# Designing a nanobody against calpain-13

Target, from calpain-13 (UniProt Q6MZZ7): TFKDETFPAADSSIGQKLLQEKRLSNVIWKRPQDLPGGPPHFILDDISRFDIQQGGAADCWFLAALGSLTQNPQYRQKILMVQSFSHQYAGIFRFRFWQCGQWVEVVIDDRLPVQGDKCLFVRPRHQNQEFWPCLLEKAYAKLLGSYSDLHYGFLEDALVDLTGGVITNIHLHSSPVDLVKAVKTATKAGSLITCATPSGPTDTAQAMENGLVSLHAYTVTGAEQIQYRRGWEEIISLWNPWGWGEAEWRGRWSDGSQEWEETCDPRKSQLHKKREDGEFWMSCQDFQQKFIAMFICSEI

Starting nanobody, numbered sequentially: QVQLVESGGGLVQPGGSLRLSCAASGFTSHPFRTYTLGWFRQAPGQGLEAVAAITFMGQRTYYADSVKGRFTISRDNSKNTLYLQMNSLRAEDTAVYYCAAHPGFGTHYTLFYDYWGQGTLVTVSS

This is the structural model for those sequences.
Amino acid sequence: TFKDETFPAADSSIGQKLLQEKRLSNVIWKRPQDLPGGPPHFILDDISRFDIQQGGAADCWFLAALGSLTQNPQYRQKILMVQSFSHQYAGIFRFRFWQCGQWVEVVIDDRLPVQGDKCLFVRPRHQNQEFWPCLLEKAYAKLLGSYSDLHYGFLEDALVDLTGGVITNIHLHSSPVDLVKAVKTATKAGSLITCATPSGPTDTAQAMENGLVSLHAYTVTGAEQIQYRRGWEEIISLWNPWGWGEAEWRGRWSDGSQEWEETCDPRKSQLHKKREDGEFWMSCQDFQQKFIAMFICSEI
Amino acid sequence: QVQLVESGGGLVQPGGSLRLSCAASGFTSHPFRTYTLGWFRQAPGQGLEAVAAITFMGQRTYYADSVKGRFTISRDNSKNTLYLQMNSLRAEDTAVYYCAAHPGFGTHYTLFYDYWGQGTLVTVSS
Repeated sequence: TFKDETFPAADSSIGQKLLQEKRLSNVIWKRPQDLPGGPPHFILDDISRFDIQQGGAADCWFLAALGSLTQNPQYRQKILMVQSFSHQYAGIFRFRFWQCGQWVEVVIDDRLPVQGDKCLFVRPRHQNQEFWPCLLEKAYAKLLGSYSDLHYGFLEDALVDLTGGVITNIHLHSSPVDLVKAVKTATKAGSLITCATPSGPTDTAQAMENGLVSLHAYTVTGAEQIQYRRGWEEIISLWNPWGWGEAEWRGRWSDGSQEWEETCDPRKSQLHKKREDGEFWMSCQDFQQKFIAMFICSEI
Repeated sequence: QVQLVESGGGLVQPGGSLRLSCAASGFTSHPFRTYTLGWFRQAPGQGLEAVAAITFMGQRTYYADSVKGRFTISRDNSKNTLYLQMNSLRAEDTAVYYCAAHPGFGTHYTLFYDYWGQGTLVTVSS
């Protein structure tokens, strides 16, 4: 099987920043077939953002962009290509990124850094069976230099590296914006949409009492006007690349909130799916107050 | 309140070098290391231009095409200081240079920078 000598299964590929934070002690590298959970798949079922689960790298800025990208078939096909662990498998995988005005191919071996029998960074869904997100993260780490180079990047860089597109940026505290119109227009056009909370009191992302995470990037997945108490409210849906419900919004329109029980909007069962998958709704008013930035990345 | 003070500007001949510094203070609730920092410039009669930006950990940088390879941005979080090393200066680099800070993920767009210094003049002429 292939062994990549330019991005080896060694500490140099992880990088010094993450090694020093001690969550990387006892790191070994394994191919997916050597992990428990049965035969590995590159893609199991369809591609979705819910296949992504952030691990030990602080790369939510990339994973949020990737979460949005899963909704665009042309970019998914361009980047992921057709690959498998069975047909002509040699332990080699390839991905494409936009660099300096052109699509470039990044080749990796499939040795992933693990502690025990769990992937240290992005974790595979379906009990170690689906690996496209782990391998894509490794490829991006190779492109940037190491897994440590994924640590808190520029939000717009991930969007451009995945698409070659043009960024529209919105400062949520200072720019007038019709959020529902902007999000619906961008979604219909296949654009990628991400957003971010401002820094908290430390230099790391931390869950806050309101359920949001400070210094963290989210995917914007939708926006709607919804009937409520003889009027209309604007709500926006977000996906947290951490991928679990502990870091979900707890305010108005959150999962299990009274707003969902009280709305008579006929679309509520379509809009409100109670899952612990990192996706939630909040009012657009709360969104503009709690978030600082939104980016829309569109085709030229 | 966050305060940014630039220094190190002046007159220099084409091909010369300057090192700008930006001293930051006034961090009561969020320390300096939680801000993305950037250098911006404004030539006479021109709009504001992003020159360079650096994430709060220094792992990633941005440079305008016009300065790439000649300028280097860096930060020292222990001294609450941002730097811009400017080499191979050209007449078109003449501008007032500002340091600026954004409380969040990195960006090189001026819209997101909430805190600005007063600026330091760099003049490149023979």

All structures and outcomes here come from computation, not measurement.

## CDR3 and the neighbouring loops

What does Ser29Val/His102Trp/His108Asn do to the starting nanobody?

Prediction: Computed binding goes down sharply. Originally, binder Ser29 grazes target Pro201, His102 rests on target Ile292, and His108 hydrogen-bonds to target Glu156. The variant cannot be placed reliably, so its contacts explain nothing. The start remains the working design.

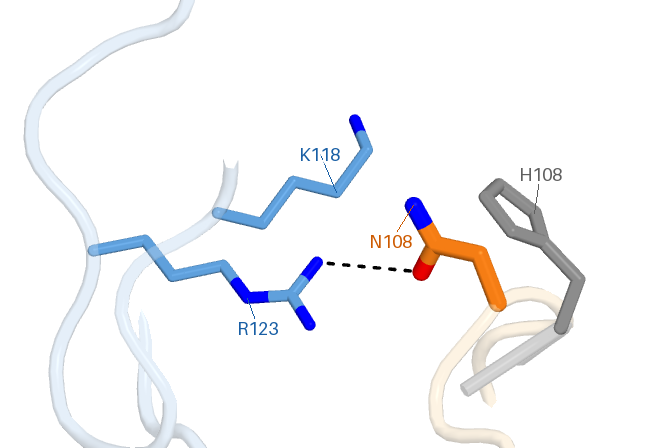
His108Asn near target Lys118 and Arg123, with the old binder overlaid on the new pose (old side chain gray, new orange, target blue). These views use one predicted model apiece and draw its polar contacts as dashes; the description keeps to bonds found in a majority of the models.

How does Thr34Asn/Phe105Lys/Phe112Leu fare?

Prediction: Computed binding drops steeply, and the edits are discarded. Binder Thr34 originally bonds through its backbone to target Ser199. Binder Phe105 fills a pocket of target Cys60, Trp61, Tyr152, Leu155, Leu215 and His216, while Phe112 covers the target's strand residues Asn169, Ile170, His171, Ala293 and Phe295. Burying lysine's charge could be costly, but the variant has no dependable pose, and no edit is isolated.

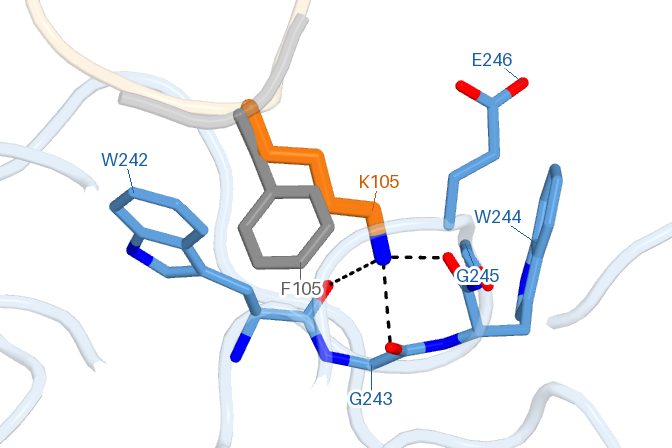
Phe105Lys near target Trp242, Trp244 and Glu246, with the old binder overlaid on the new pose.

## CDR2 and the target's strands

What follows from Met57Ser/Gln59Gly/Phe112Met?

Prediction: Computed binding goes up, making this the working design. Binder Met112 covers the same strand patch as phenylalanine. In CDR2, Met57 and Gln59 only brushed the target, both near its Lys17 and His151; Ser57 still grazes that histidine, and Gly59 makes no lasting contact. Trimming these peripheral side chains may help, though the credit cannot be divided.

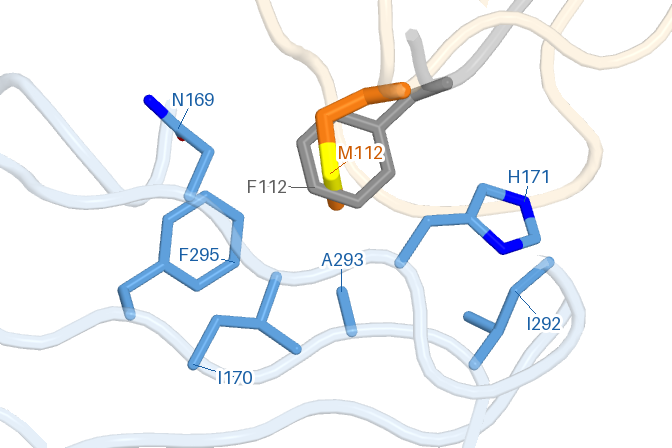
Phe112Met beside target Asn169, Ile170, His171, Ala293 and Phe295.

What happens with Gly59Gln/Met112Gly?

Prediction: Computed binding falls far below that of the working design, which is kept. No reliable pose emerges. Glycine leaves no side chain to cover the target's strand patch, a plausible cause, although binder position 59 changes too.

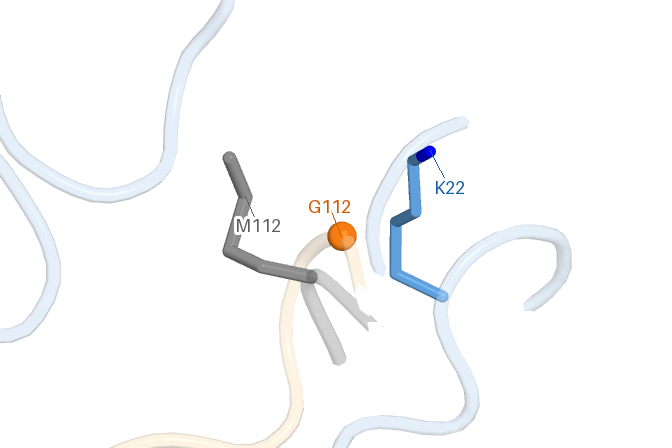
Met112Gly near target Lys22, with the old binder overlaid on the new pose.

And with Ser57Met/Gly59Gln/Met112Val?

Prediction: Again computed binding goes down sharply, and the variant is set aside. It differs from the starting nanobody only by valine in place of Phe112, yet it has no well-defined pose. This suggests that short, branched valine cannot span the surface that phenylalanine and methionine both reach.

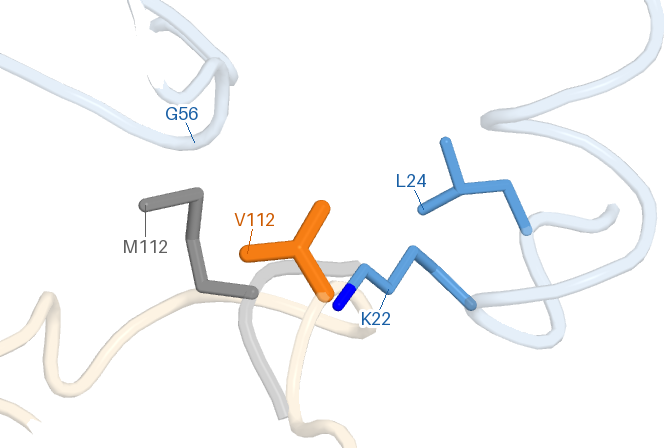
Met112Val near target Lys22, Leu24 and Gly56, with the old binder overlaid on the new pose.

What does Leu111Asn do alone?

Prediction: It raises computed binding and is carried forward. Binder Leu111 only skimmed target His171, whereas Asn111 hydrogen-bonds to both the backbone and side chain of target Asn169. An amide seems to suit this polar spot, even though binder Arg60 loses its salt bridge to target Asp157.

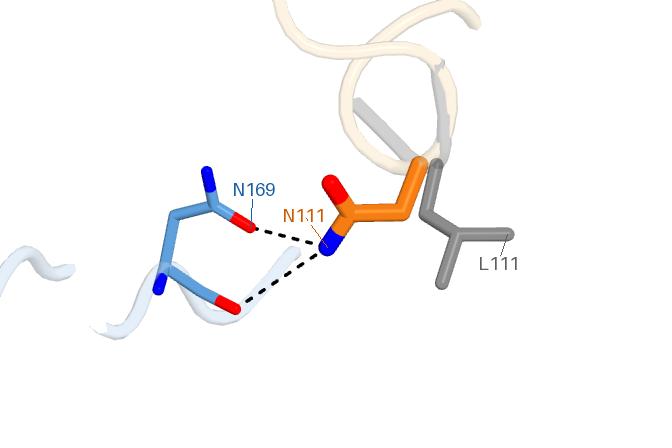
Leu111Asn beside target Asn169.

## The pocket and its rim

How does Ala53Trp/His108Trp compare?

Prediction: Computed binding is much lower, so the working design stands. Binder Ala53 sat against target Phe154, and His108 lay loosely by target Glu156 and Asp157. Two tryptophans may crowd this rim, but there is no trustworthy pose to check.

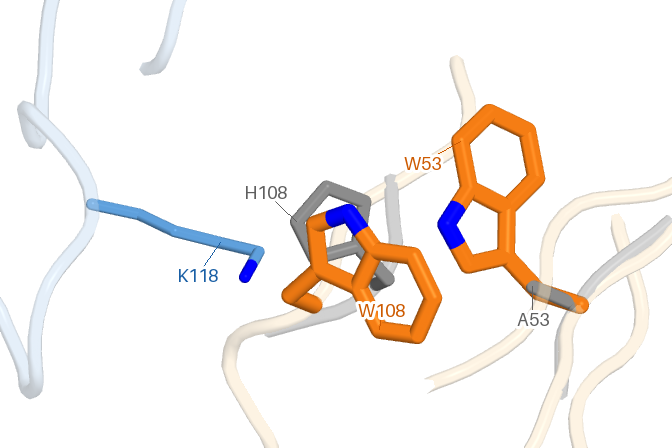
Ala53Trp/His108Trp with target Lys118, the old binder overlaid on the new pose.

What about Phe105Met/Gly106Val?

Prediction: Computed binding probably goes down, and neither edit is kept. Binder Met105 stays in the pocket but loses the ring's contacts with target Trp61, Leu155 and Ala217. Where glycine made only glancing contact, binder Val106 gains a backbone hydrogen bond to target Leu155 and meets target Ala293 and Phe295. These gains may not repay a less filled pocket.

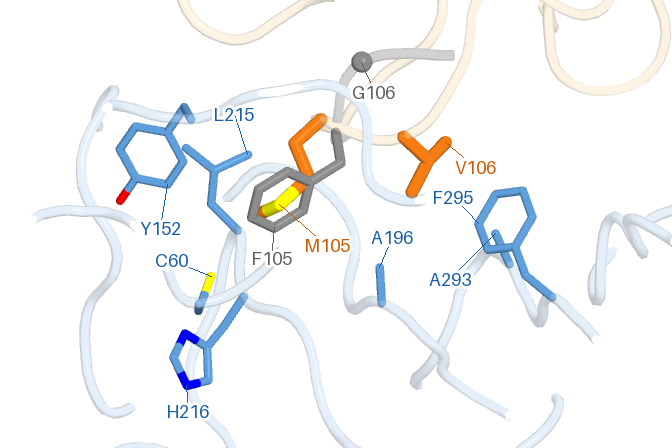
Phe105Met/Gly106Val among target Cys60, Tyr152, Leu215, His216, Ala293 and Phe295.

Where does His108Phe/Tyr109Lys lead?

Prediction: Computed binding stays about level, and the working design is unchanged. Binder position 108 remains loosely engaged, now grazing target Phe154. Binder Lys109 keeps tyrosine's contact with target Asn169 but loses those with Glu156 and Ile167. New hydrogen bonds elsewhere, including binder Ser57 to target Asp203, may compensate.

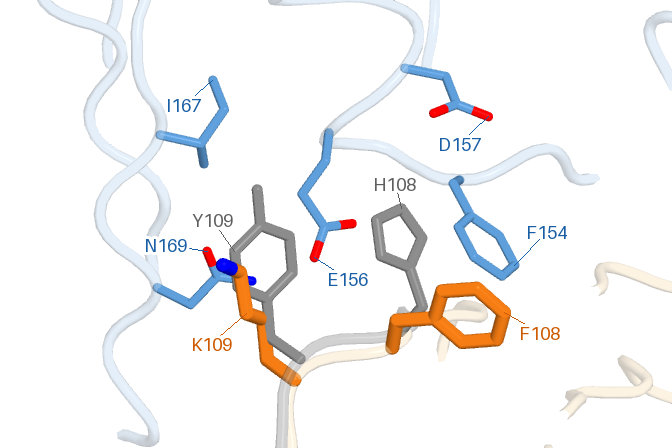
His108Phe/Tyr109Lys with target Phe154, Glu156, Asp157, Ile167 and Asn169.

What is the effect of Phe105Tyr/His108Tyr?

Prediction: Computed binding rises, and both edits join the working design. Binder Tyr105 keeps nearly all of phenylalanine's pocket contacts. Unlike the loosely held histidine, binder Tyr108 lies against target Phe154 and Glu156, bonds to that glutamate through its backbone, and hydrogen-bonds to target Asp157. A ring with a hydroxyl plausibly suits this partly aromatic, partly acidic rim, though neither edit is tested alone.

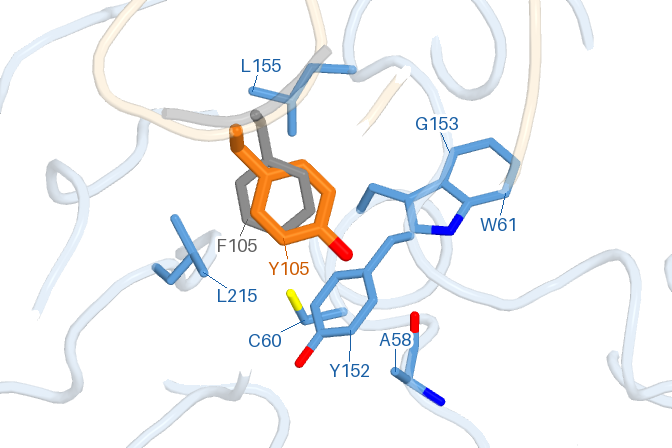
Phe105Tyr among target Cys60, Trp61, Tyr152, Leu155 and Leu215.

## Either side of the pocket

What does Phe56Ile/Pro103Thr change?

Prediction: Computed binding hardly moves, and the variant is not adopted. In CDR2, Ile56 retains phenylalanine's contacts with target Tyr152 and Leu215 and adds Asp203. In CDR3, Thr103 loses proline's backbone hydrogen bonds to target Ser199. Gains and losses may cancel.

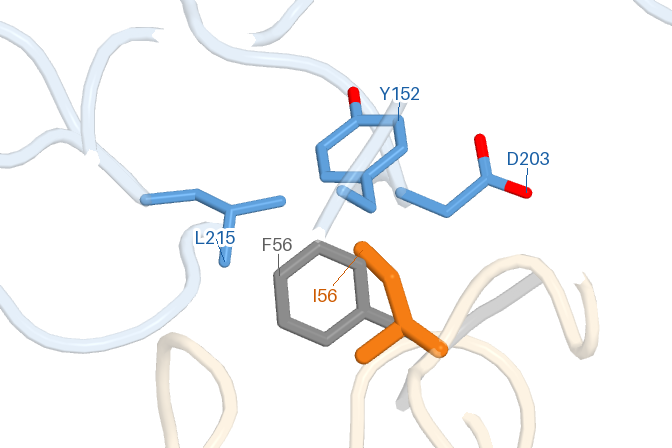
Phe56Ile beside target Tyr152, Asp203 and Leu215.

How does Ala53Leu/Phe56Asn fare?

Prediction: This pair lowers computed binding and is left behind. Binder Leu53 touches target Phe154, as alanine did. Binder Asn56 trades packing against target Tyr152 and Leu215 for a hydrogen bond to the backbone of target Asp203. Either the lost nonpolar contact or leucine's extra bulk could be responsible.

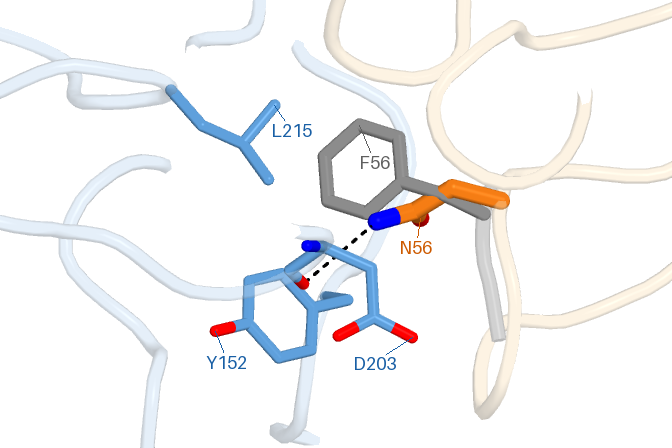
Phe56Asn with target Tyr152, Asp203 and Leu215.

What happens with Phe56Gln/Met112Phe?

Prediction: Computed binding goes up, giving a new working design. Binder Gln56 gives up target Tyr152 but, being longer than asparagine, still reaches Leu215 as well as Asp203. Binder Phe112 covers the same strand residues as methionine. Elsewhere, binder Ser57 bonds to target Lys17, Arg60 regains its salt bridge to target Asp157, and Tyr109 meets target Phe295. Either edit, or both, could underlie the gain.

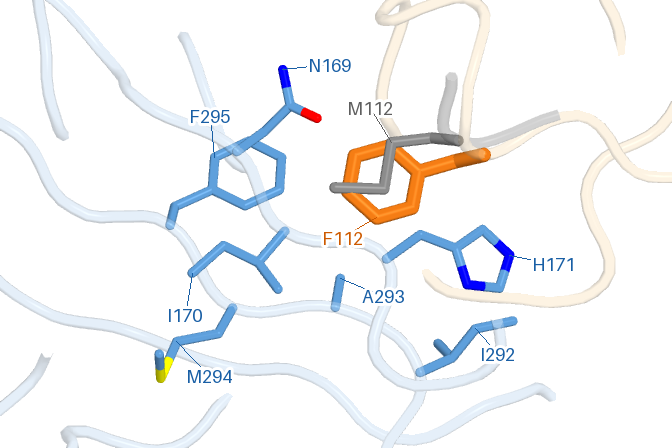
Met112Phe beside target Asn169, Ile170, His171, Ala293 and Phe295.

What does Tyr109His do alone?

Prediction: Computed binding is essentially unchanged, and tyrosine stays. Binder His109 keeps contact with target Glu156 and Asn169 and adds a hydrogen bond to that glutamate, perhaps offsetting lost packing against target Ile167 and Phe295.

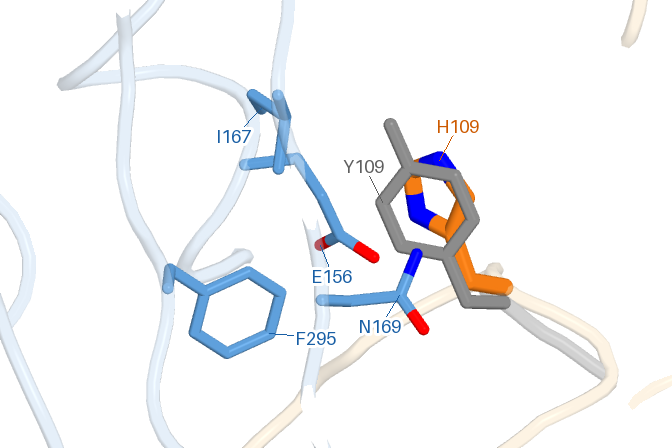
Tyr109His with target Glu156, Ile167, Asn169 and Phe295.

## The whole interface

The best design carries Phe56Gln/Met57Ser/Gln59Gly/Phe105Tyr/His108Tyr/Leu111Asn, and its computed binding is far above the start's.

Its sequence: QVQLVESGGGLVQPGGSLRLSCAASGFTSHPFRTYTLGWFRQAPGQGLEAVAAITQSGGRTYYADSVKGRFTISRDNSKNTLYLQMNSLRAEDTAVYYCAAHPGYGTYYTNFYDYWGQGTLVTVSS

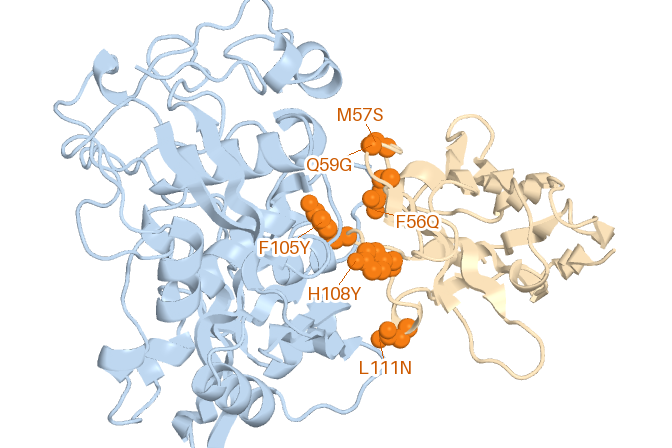
The final complex, target pale blue and binder pale orange, with side chains that differ from the start as orange spheres.

The predictions favor two CDR3 anchors: an aromatic ring at binder position 105 in the pocket by target Trp61, and phenylalanine or methionine at 112 across the target's strands. Around them, they favor side chains that can hydrogen-bond: binder Asn111 for target Asn169, and binder Tyr108 for the target's rim of Phe154, Glu156 and Asp157. Binder position 109 accepts tyrosine or histidine.

In CDR2, the favored designs have small residues at 53, 57 and 59, and a side chain at 56 that reaches target Leu215. The clearest thing to avoid is a short side chain at binder position 112. Lysine at 105, paired tryptophans at 53 and 108, and Leu53 with Asn56 also look unfavorable, though that evidence comes only from combined edits.